Target, the small subunit of the dioxygenase in aniline dioxygenase from Actinomycetes: MTVDAASEHSRTRPTPRPLPDPEILAFLYLEARLADEGRYSEWESLWADDDDTVEYRVPMHPDDDPRTTLAYINDNRRRIKSRVAQLNTGNRHSQTPPSVMRRIVSNSEVVAEDADTVTVESNFALFEYRIRQRFWAGRVIHTIRRSADGLRLIRKVVHLVDAGGPVETLAFLI

Starting design, a 65-residue minibinder: GLTLEELIEEYEDEFAFFLDIVEQAIEQLIELIDNGDDDDEIEKVLESFESEYDWFYNEVIKHYL

Modelled complex:
């Protein structure tokens, strides 16, 4: 025991957060793959159907209040269904030719967990080619509910690194 | 300028985004009114919508005119 223990204690060092369980990580990878491959109906099936708190959100600024600010995406469950239907309408000008996409989801950390849910923050990098190479990156927050019939997505929030700046209109699921 | 049909095809994603913005604003206003929130919160939504309308006009509608 050192005499300086109090001063070292007053400089609290950050500690690592837990890694997600493998089944949670596999779910994150499935969500990303379905979005990348344009498998939008299968992507929609990952979401809880009966939860009033379902949220898919891409805010324009990280501290935006979802009650009073507009976002690149701000969907409840009904609007997720509408968005998927719109994405599935084929022959869209912005996707002719279609985007070829692959994203990496990594640096995942559990930031909250309760009896039924786990919240995971991850970094992502998305490589997209349509006409030219485009790059998208940011931090993504997933809240996943464990239920008797499997894992369901109840929240996905995406903070783009270039949010607040010139962000092109999204023609796919980010 | 473009015909209306050409405009909708060329800017399909921008139209979809702006329609989504309209729906977001309507839902936010309904929720604020139902909760009895004050005029300041309502005005924030309207100002945010006006900013998005200005963007949509300048990026899309002006090509029709």

The site centres on a target loop running from Pro66 to Ala71, with Met60 and strand residues Tyr72 and Asn74 nearby. Further along lie the helical Arg78, Arg79 and Arg83, then loops carrying Arg92 to Ser94 and Thr169. The binder's first helix spans this surface, while its second rests against target Thr68, Leu70 and Met60. All structures and binding effects here are predictions from modelled interfaces, not measurements. Each step applies its swaps to the reference, the best design so far.

Step 1 makes Ala25Leu in the first helix and Phe49Ile in the second, and the predicted change in binding is a large decrease. Both original residues only graze target Leu70, and the variant has no reliable pose. Disturbed packing between the binder's helices is possible, but the contacts do not show a cause.

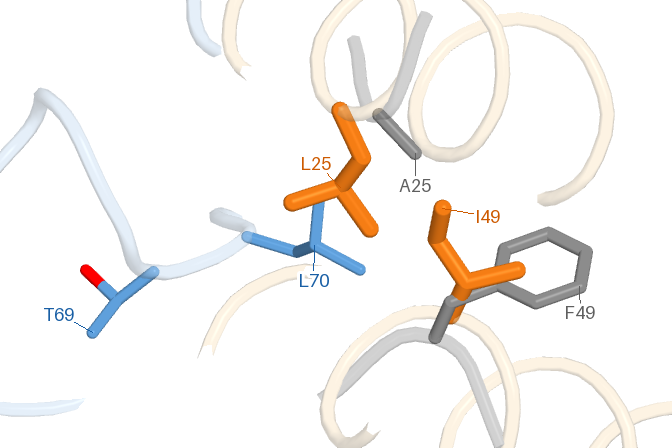
Ala25Leu and Phe49Ile overlaid on the reference pose near target Thr69 and Leu70, with old side chains gray, new ones orange and target residues blue. Here and below, any dashes link polar atoms that lie close in one sampled model; the text goes by what most predictions agree on, which may be fewer bonds.

Step 2, Gln24Tyr with Lys44His, is predicted to be strongly unfavorable for binding. Binder Gln24 packs against target Leu70 and Asn74 and hydrogen-bonds to the Ala71 backbone, while Lys44, on the second helix, leans on target Thr68. No convincing pose remains, perhaps because tyrosine cannot reproduce the amide's fit.

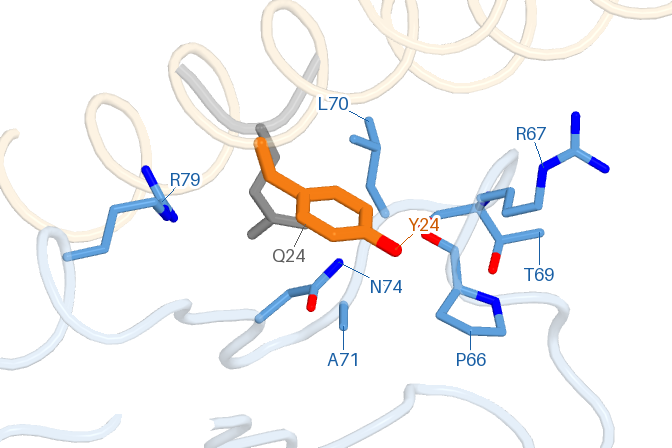
Gln24Tyr overlaid on the reference pose beside target Leu70, Ala71 and Asn74.

Step 3 introduces Ala16Leu and Ser48Phe, which keep predicted affinity about unchanged. On the first helix, Leu16 reaches target Gln86 and Arg92, where alanine merely brushed Gln86. On the second, Phe48 extends serine's contact with target Leu70 to Met60 and Thr69. The bulk is accommodated without clear benefit, so the starting design remains the reference.

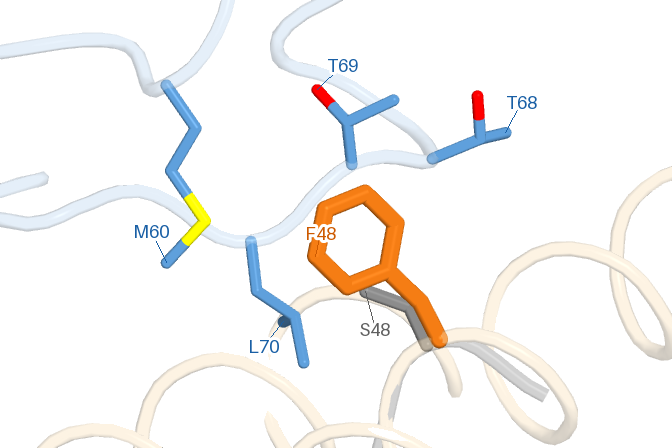
Ser48Phe among target Met60, Thr69 and Leu70.

Given Phe17Ile and Ser48Glu in step 4, the expected binding is greatly diminished. The aromatic ring that packed on target Tyr72 is gone, and a carboxylate replaces the serine beside nonpolar target Leu70. Either could be costly, and with no dependable pose the cause stays open.

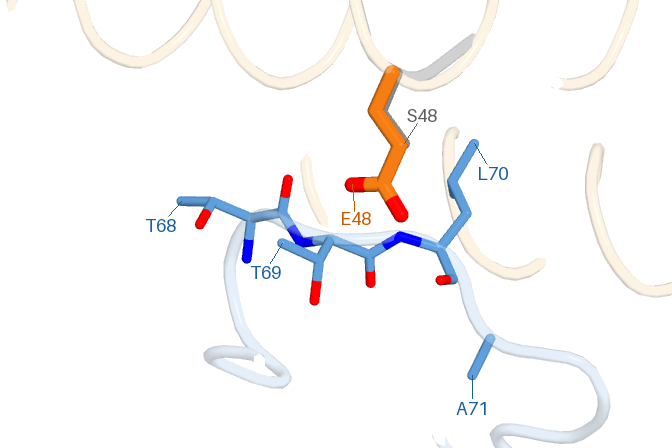
Ser48Glu overlaid on the reference pose near target Thr69 and Leu70.

For step 5's Ile21Asp and Gln28Phe variant, predicted binding strength shrinks sharply. Binder Ile21 packs on target Leu70, and Gln28 hydrogen-bonds to the backbone of target Pro66 and Thr69. The variant cannot be placed with confidence. Aspartate plausibly suits a greasy contact poorly, and phenylalanine's ring cannot supply those bonds.

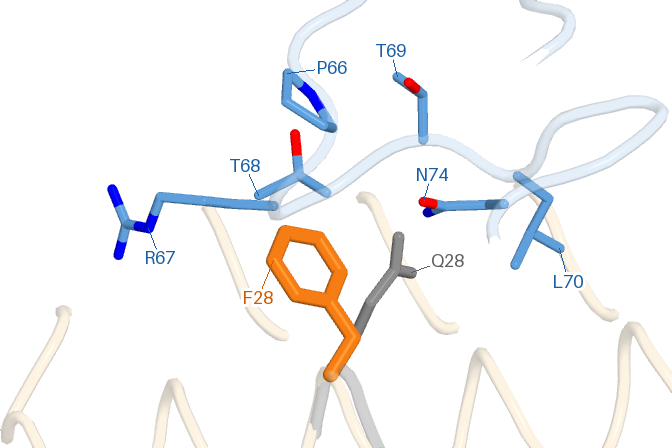
Gln28Phe overlaid on the reference pose along the target loop from Pro66 to Leu70.

Step 6 pairs Glu10Lys with Gln28Ala, and the predicted change is essentially none. Position 10 loses a faint touch on target His93, and Ala28 gives up glutamine's backbone bonds, only skimming target Arg67. Binder Phe17 and Ala25 gain packing on target Met60 and Leu70 respectively, which may compensate. Gln28 looks dispensable, though the reference stands.

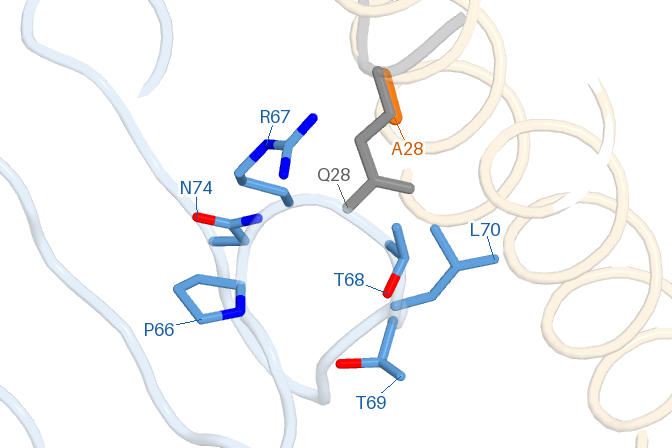
Gln28Ala beside target Pro66, Arg67 and Thr69.

In step 7, Asp13Ala with Leu32Tyr is modelled as unfavorable. Alanine forfeits Asp13's salt bridge to target Arg92 and hydrogen bond to Ser94, and Tyr32 does not hold leucine's contact with target Thr68. Binder Glu12 takes over both polar interactions, apparently without making up for the losses at the two ends of this helix.

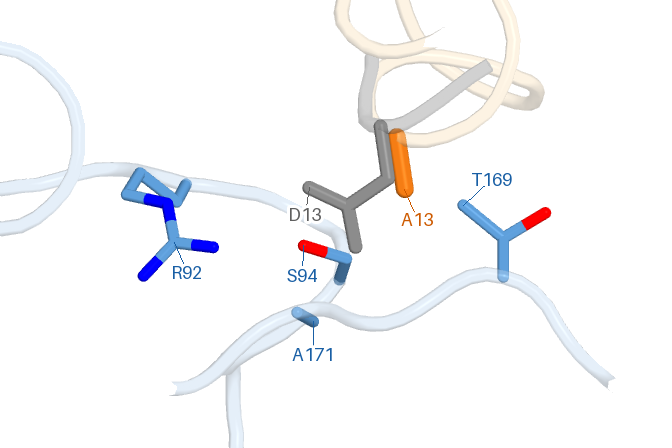
Asp13Ala facing target Arg92, Ser94 and Thr169.

Step 8 makes Phe17Tyr and Gln24Glu, which lower predicted affinity steeply and leave no trustworthy pose. Tyrosine adds a hydroxyl to the ring against target Tyr72. Glutamate keeps glutamine's shape but cannot donate a hydrogen bond, which would matter if the Ala71 backbone needs a donor.

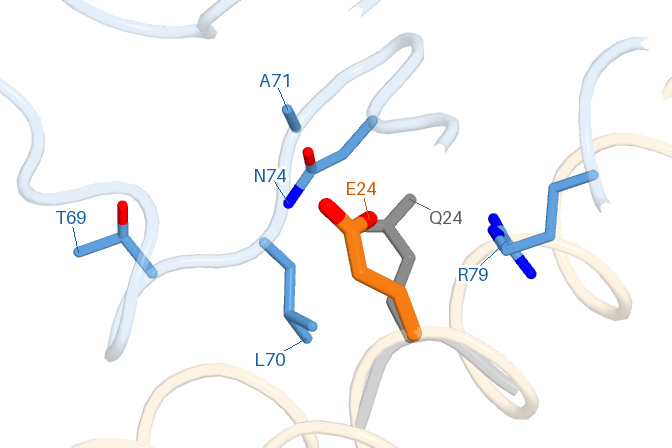
Gln24Glu overlaid on the reference pose near target Ala71 and Asn74.

With Glu23Lys and Gln24Ser in step 9, binding is expected to be much diminished, again without a settled pose. Lysine puts a positive charge where Glu23 paired with target Arg79, and serine is probably too short to reach the Ala71 backbone. Every Gln24 replacement fares badly, although each comes with a second swap.

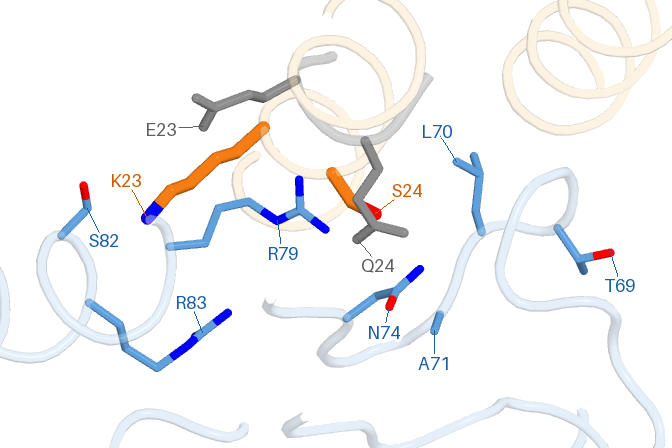
Gln24Ser and Glu23Lys near target Ala71, Asn74 and Arg79.

For step 10's Glu41Asp and Glu52Leu variant, the computed strength of binding grows. Both swaps sit on the second helix. Asp41 keeps the contact with target Thr68 and adds a salt bridge to Arg67. Leu52 packs on target Leu70 as well as Met60, a nonpolar patch that should suit it better than glutamate. Binder Glu14, Phe17 and Ala25 also gain packing, on target Thr169, Met60 and Leu70 respectively. Both swaps enter the reference.

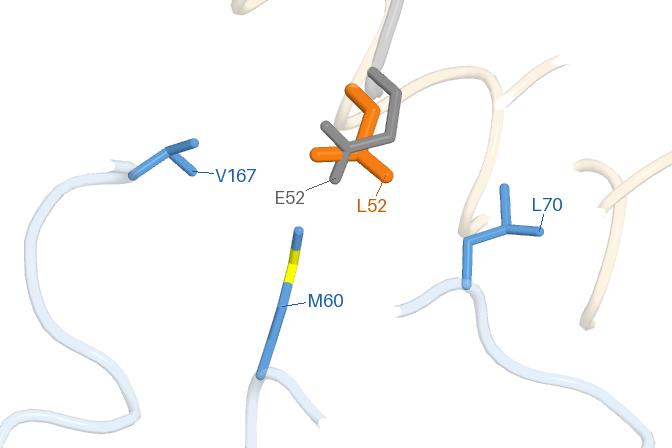
Glu52Leu among target Met60, Leu70 and Val167.

Step 11 brings Gln28Lys and Ile61Leu, and the predicted change is an increase. Lys28 keeps a hydrogen bond to the target Pro66 backbone, and its packing moves from Arg67 and Thr68 to Thr69 and Leu70. A long aliphatic chain tipped with a donor seems to fit here. Position 61 has no lasting target contact either way, though it could act through the fold. Both swaps are carried forward.

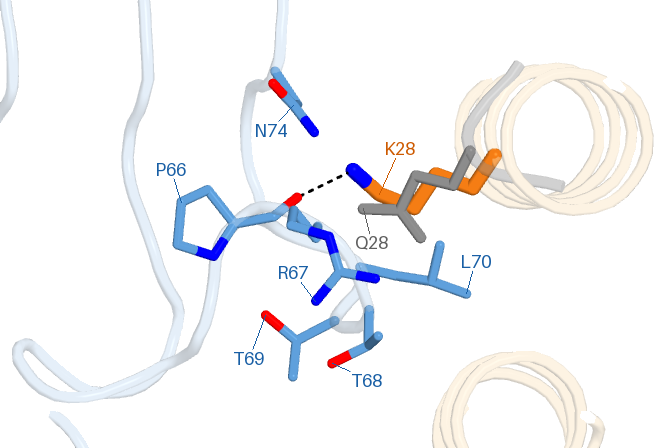
Gln28Lys against target Pro66, Thr69 and Leu70.

Step 12, Glu23Gln with Asp37Phe, has an unfavorable predicted effect. Gln23 still packs on target Arg79 but cannot form the salt bridge, and Phe37, in the binder's connecting loop, abandons the one to target Arg67. Binder Glu27 picks up Arg79, yet removing acids from this arginine-rich surface appears costly.

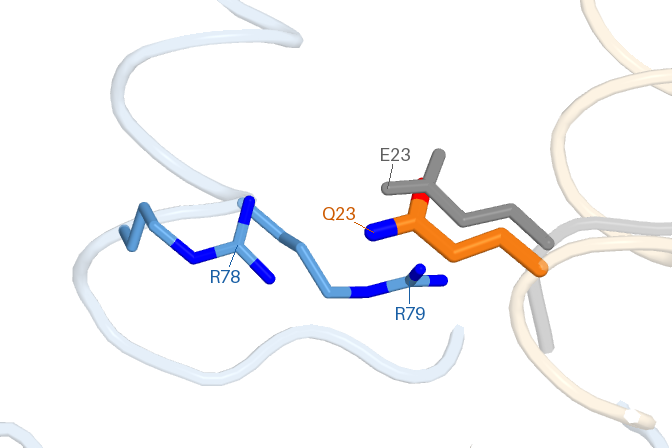
Glu23Gln beside target Arg78 and Arg79.

Step 13 makes Asp20Asn and Glu23Arg, which lower predicted affinity. Asn20 escapes the like charge of target Asp75 but loses salt bridges to Arg79 and Arg83. Arg23 lies against target Arg79 with no ion pair, and binder Glu27 switches to it from Arg78. The lost bridges probably outweigh any relief from repulsion.

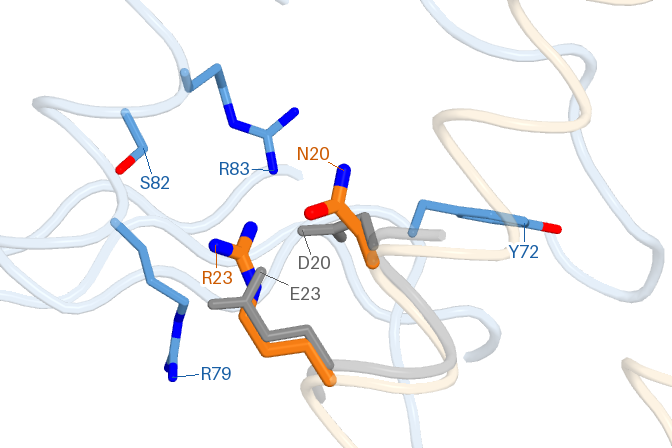
Asp20Asn and Glu23Arg facing target Arg79 and Arg83.

Given Asp13Phe and Phe17Tyr in step 14, expected binding is roughly unaltered, although the pose shifts. Phe13 trades aspartate's polar contacts for packing on target Gln86, Leu87, Arg92, Thr169 and Ala171, plus a backbone bond to Asn91. Tyr17 leaves target Met60 and Tyr72, keeps Thr169 and gains Leu170. New packing seems to balance the losses, and the reference holds. Tyr17 is tolerated in this setting, which tentatively points to Gln24Glu in step 8.

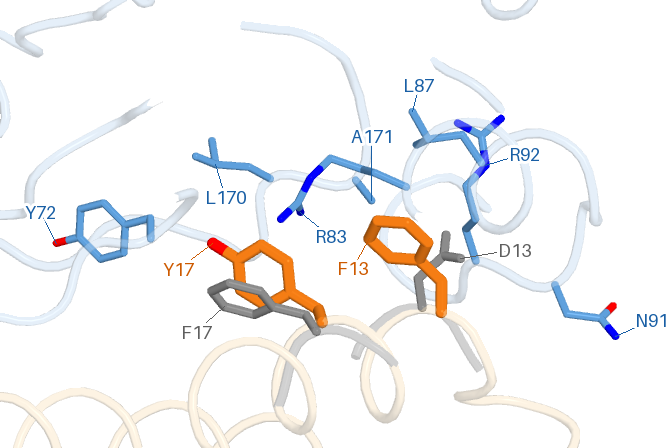
Asp13Phe and Phe17Tyr near target Tyr72, Leu87, Arg92 and Leu170, with the old binder overlaid on the new pose.

For step 15's Glu14Lys and Glu23Asn variant, predicted binding strength shrinks markedly. Lys14 scarcely reaches target Thr169, and Asn23 loses the salt bridge and most of its contact with Arg79. Binder Glu12 also lets go of target Arg92 and His93, and Phe17 of Met60, suggesting a loosening along the first helix.

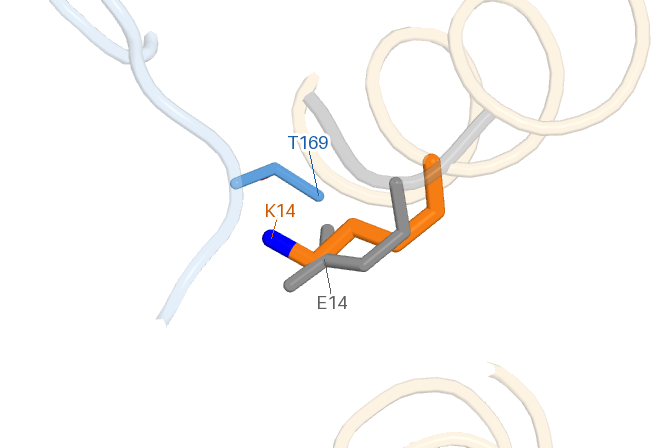
Glu14Lys next to target Thr169.

Step 16 combines Glu31Lys and Ser48His, and the predicted change is an increase. His48 retains the packing on target Leu70 and the hydrogen bond to its backbone that serine makes in the reference, and adds packing on Thr69. A polar ring may serve both roles, unlike phenylalanine, while glutamate would bring a charge. Position 31 stays clear of the target, but its share of the gain is not isolated. Both swaps are kept.

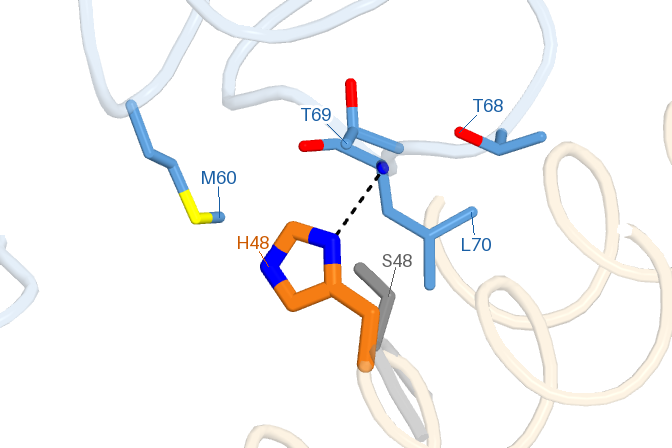
Ser48His beside target Met60, Thr69 and Leu70.

The best design carries Gln28Lys, Glu31Lys, Glu41Asp, Ser48His, Glu52Leu and Ile61Leu. It has a confidently modelled interface and is predicted to bind far better than the start: GLTLEELIEEYEDEFAFFLDIVEQAIEKLIKLIDNGDDDDDIEKVLEHFESLYDWFYNEVLKHYL

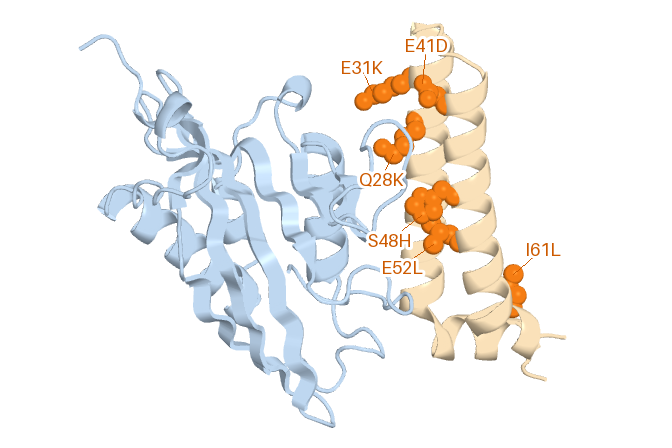
The final complex, with the target pale blue, the binder pale orange and side chains that differ from the start as orange spheres.

The predictions favor nonpolar packing around target Leu70 and Met60, supplied by binder Ile21, Ala25, Phe49 and Leu52, with aromatic Phe17 reaching Tyr72. Along the target's exposed loop backbone they favor hydrogen-bonding side chains: Gln24 at Ala71, Lys28 at Pro66 and Thr69, and His48 at Leu70. They also favor acids opposite the target's arginines, with Asp20 and Glu23 facing the Arg78, Arg79 and Arg83 cluster, Asp37 and Asp41 at Arg67, and Asp13 at Arg92, where phenylalanine is tolerated in a shifted pose.

The predictions argue against replacing Gln24, neutralizing or reversing Glu23, putting acids against Leu70, or changing Ala25 and Phe49 together to branched aliphatics. Because the swaps all come in pairs, these preferences are firmest where several variants agree, at binder positions 23 and 24.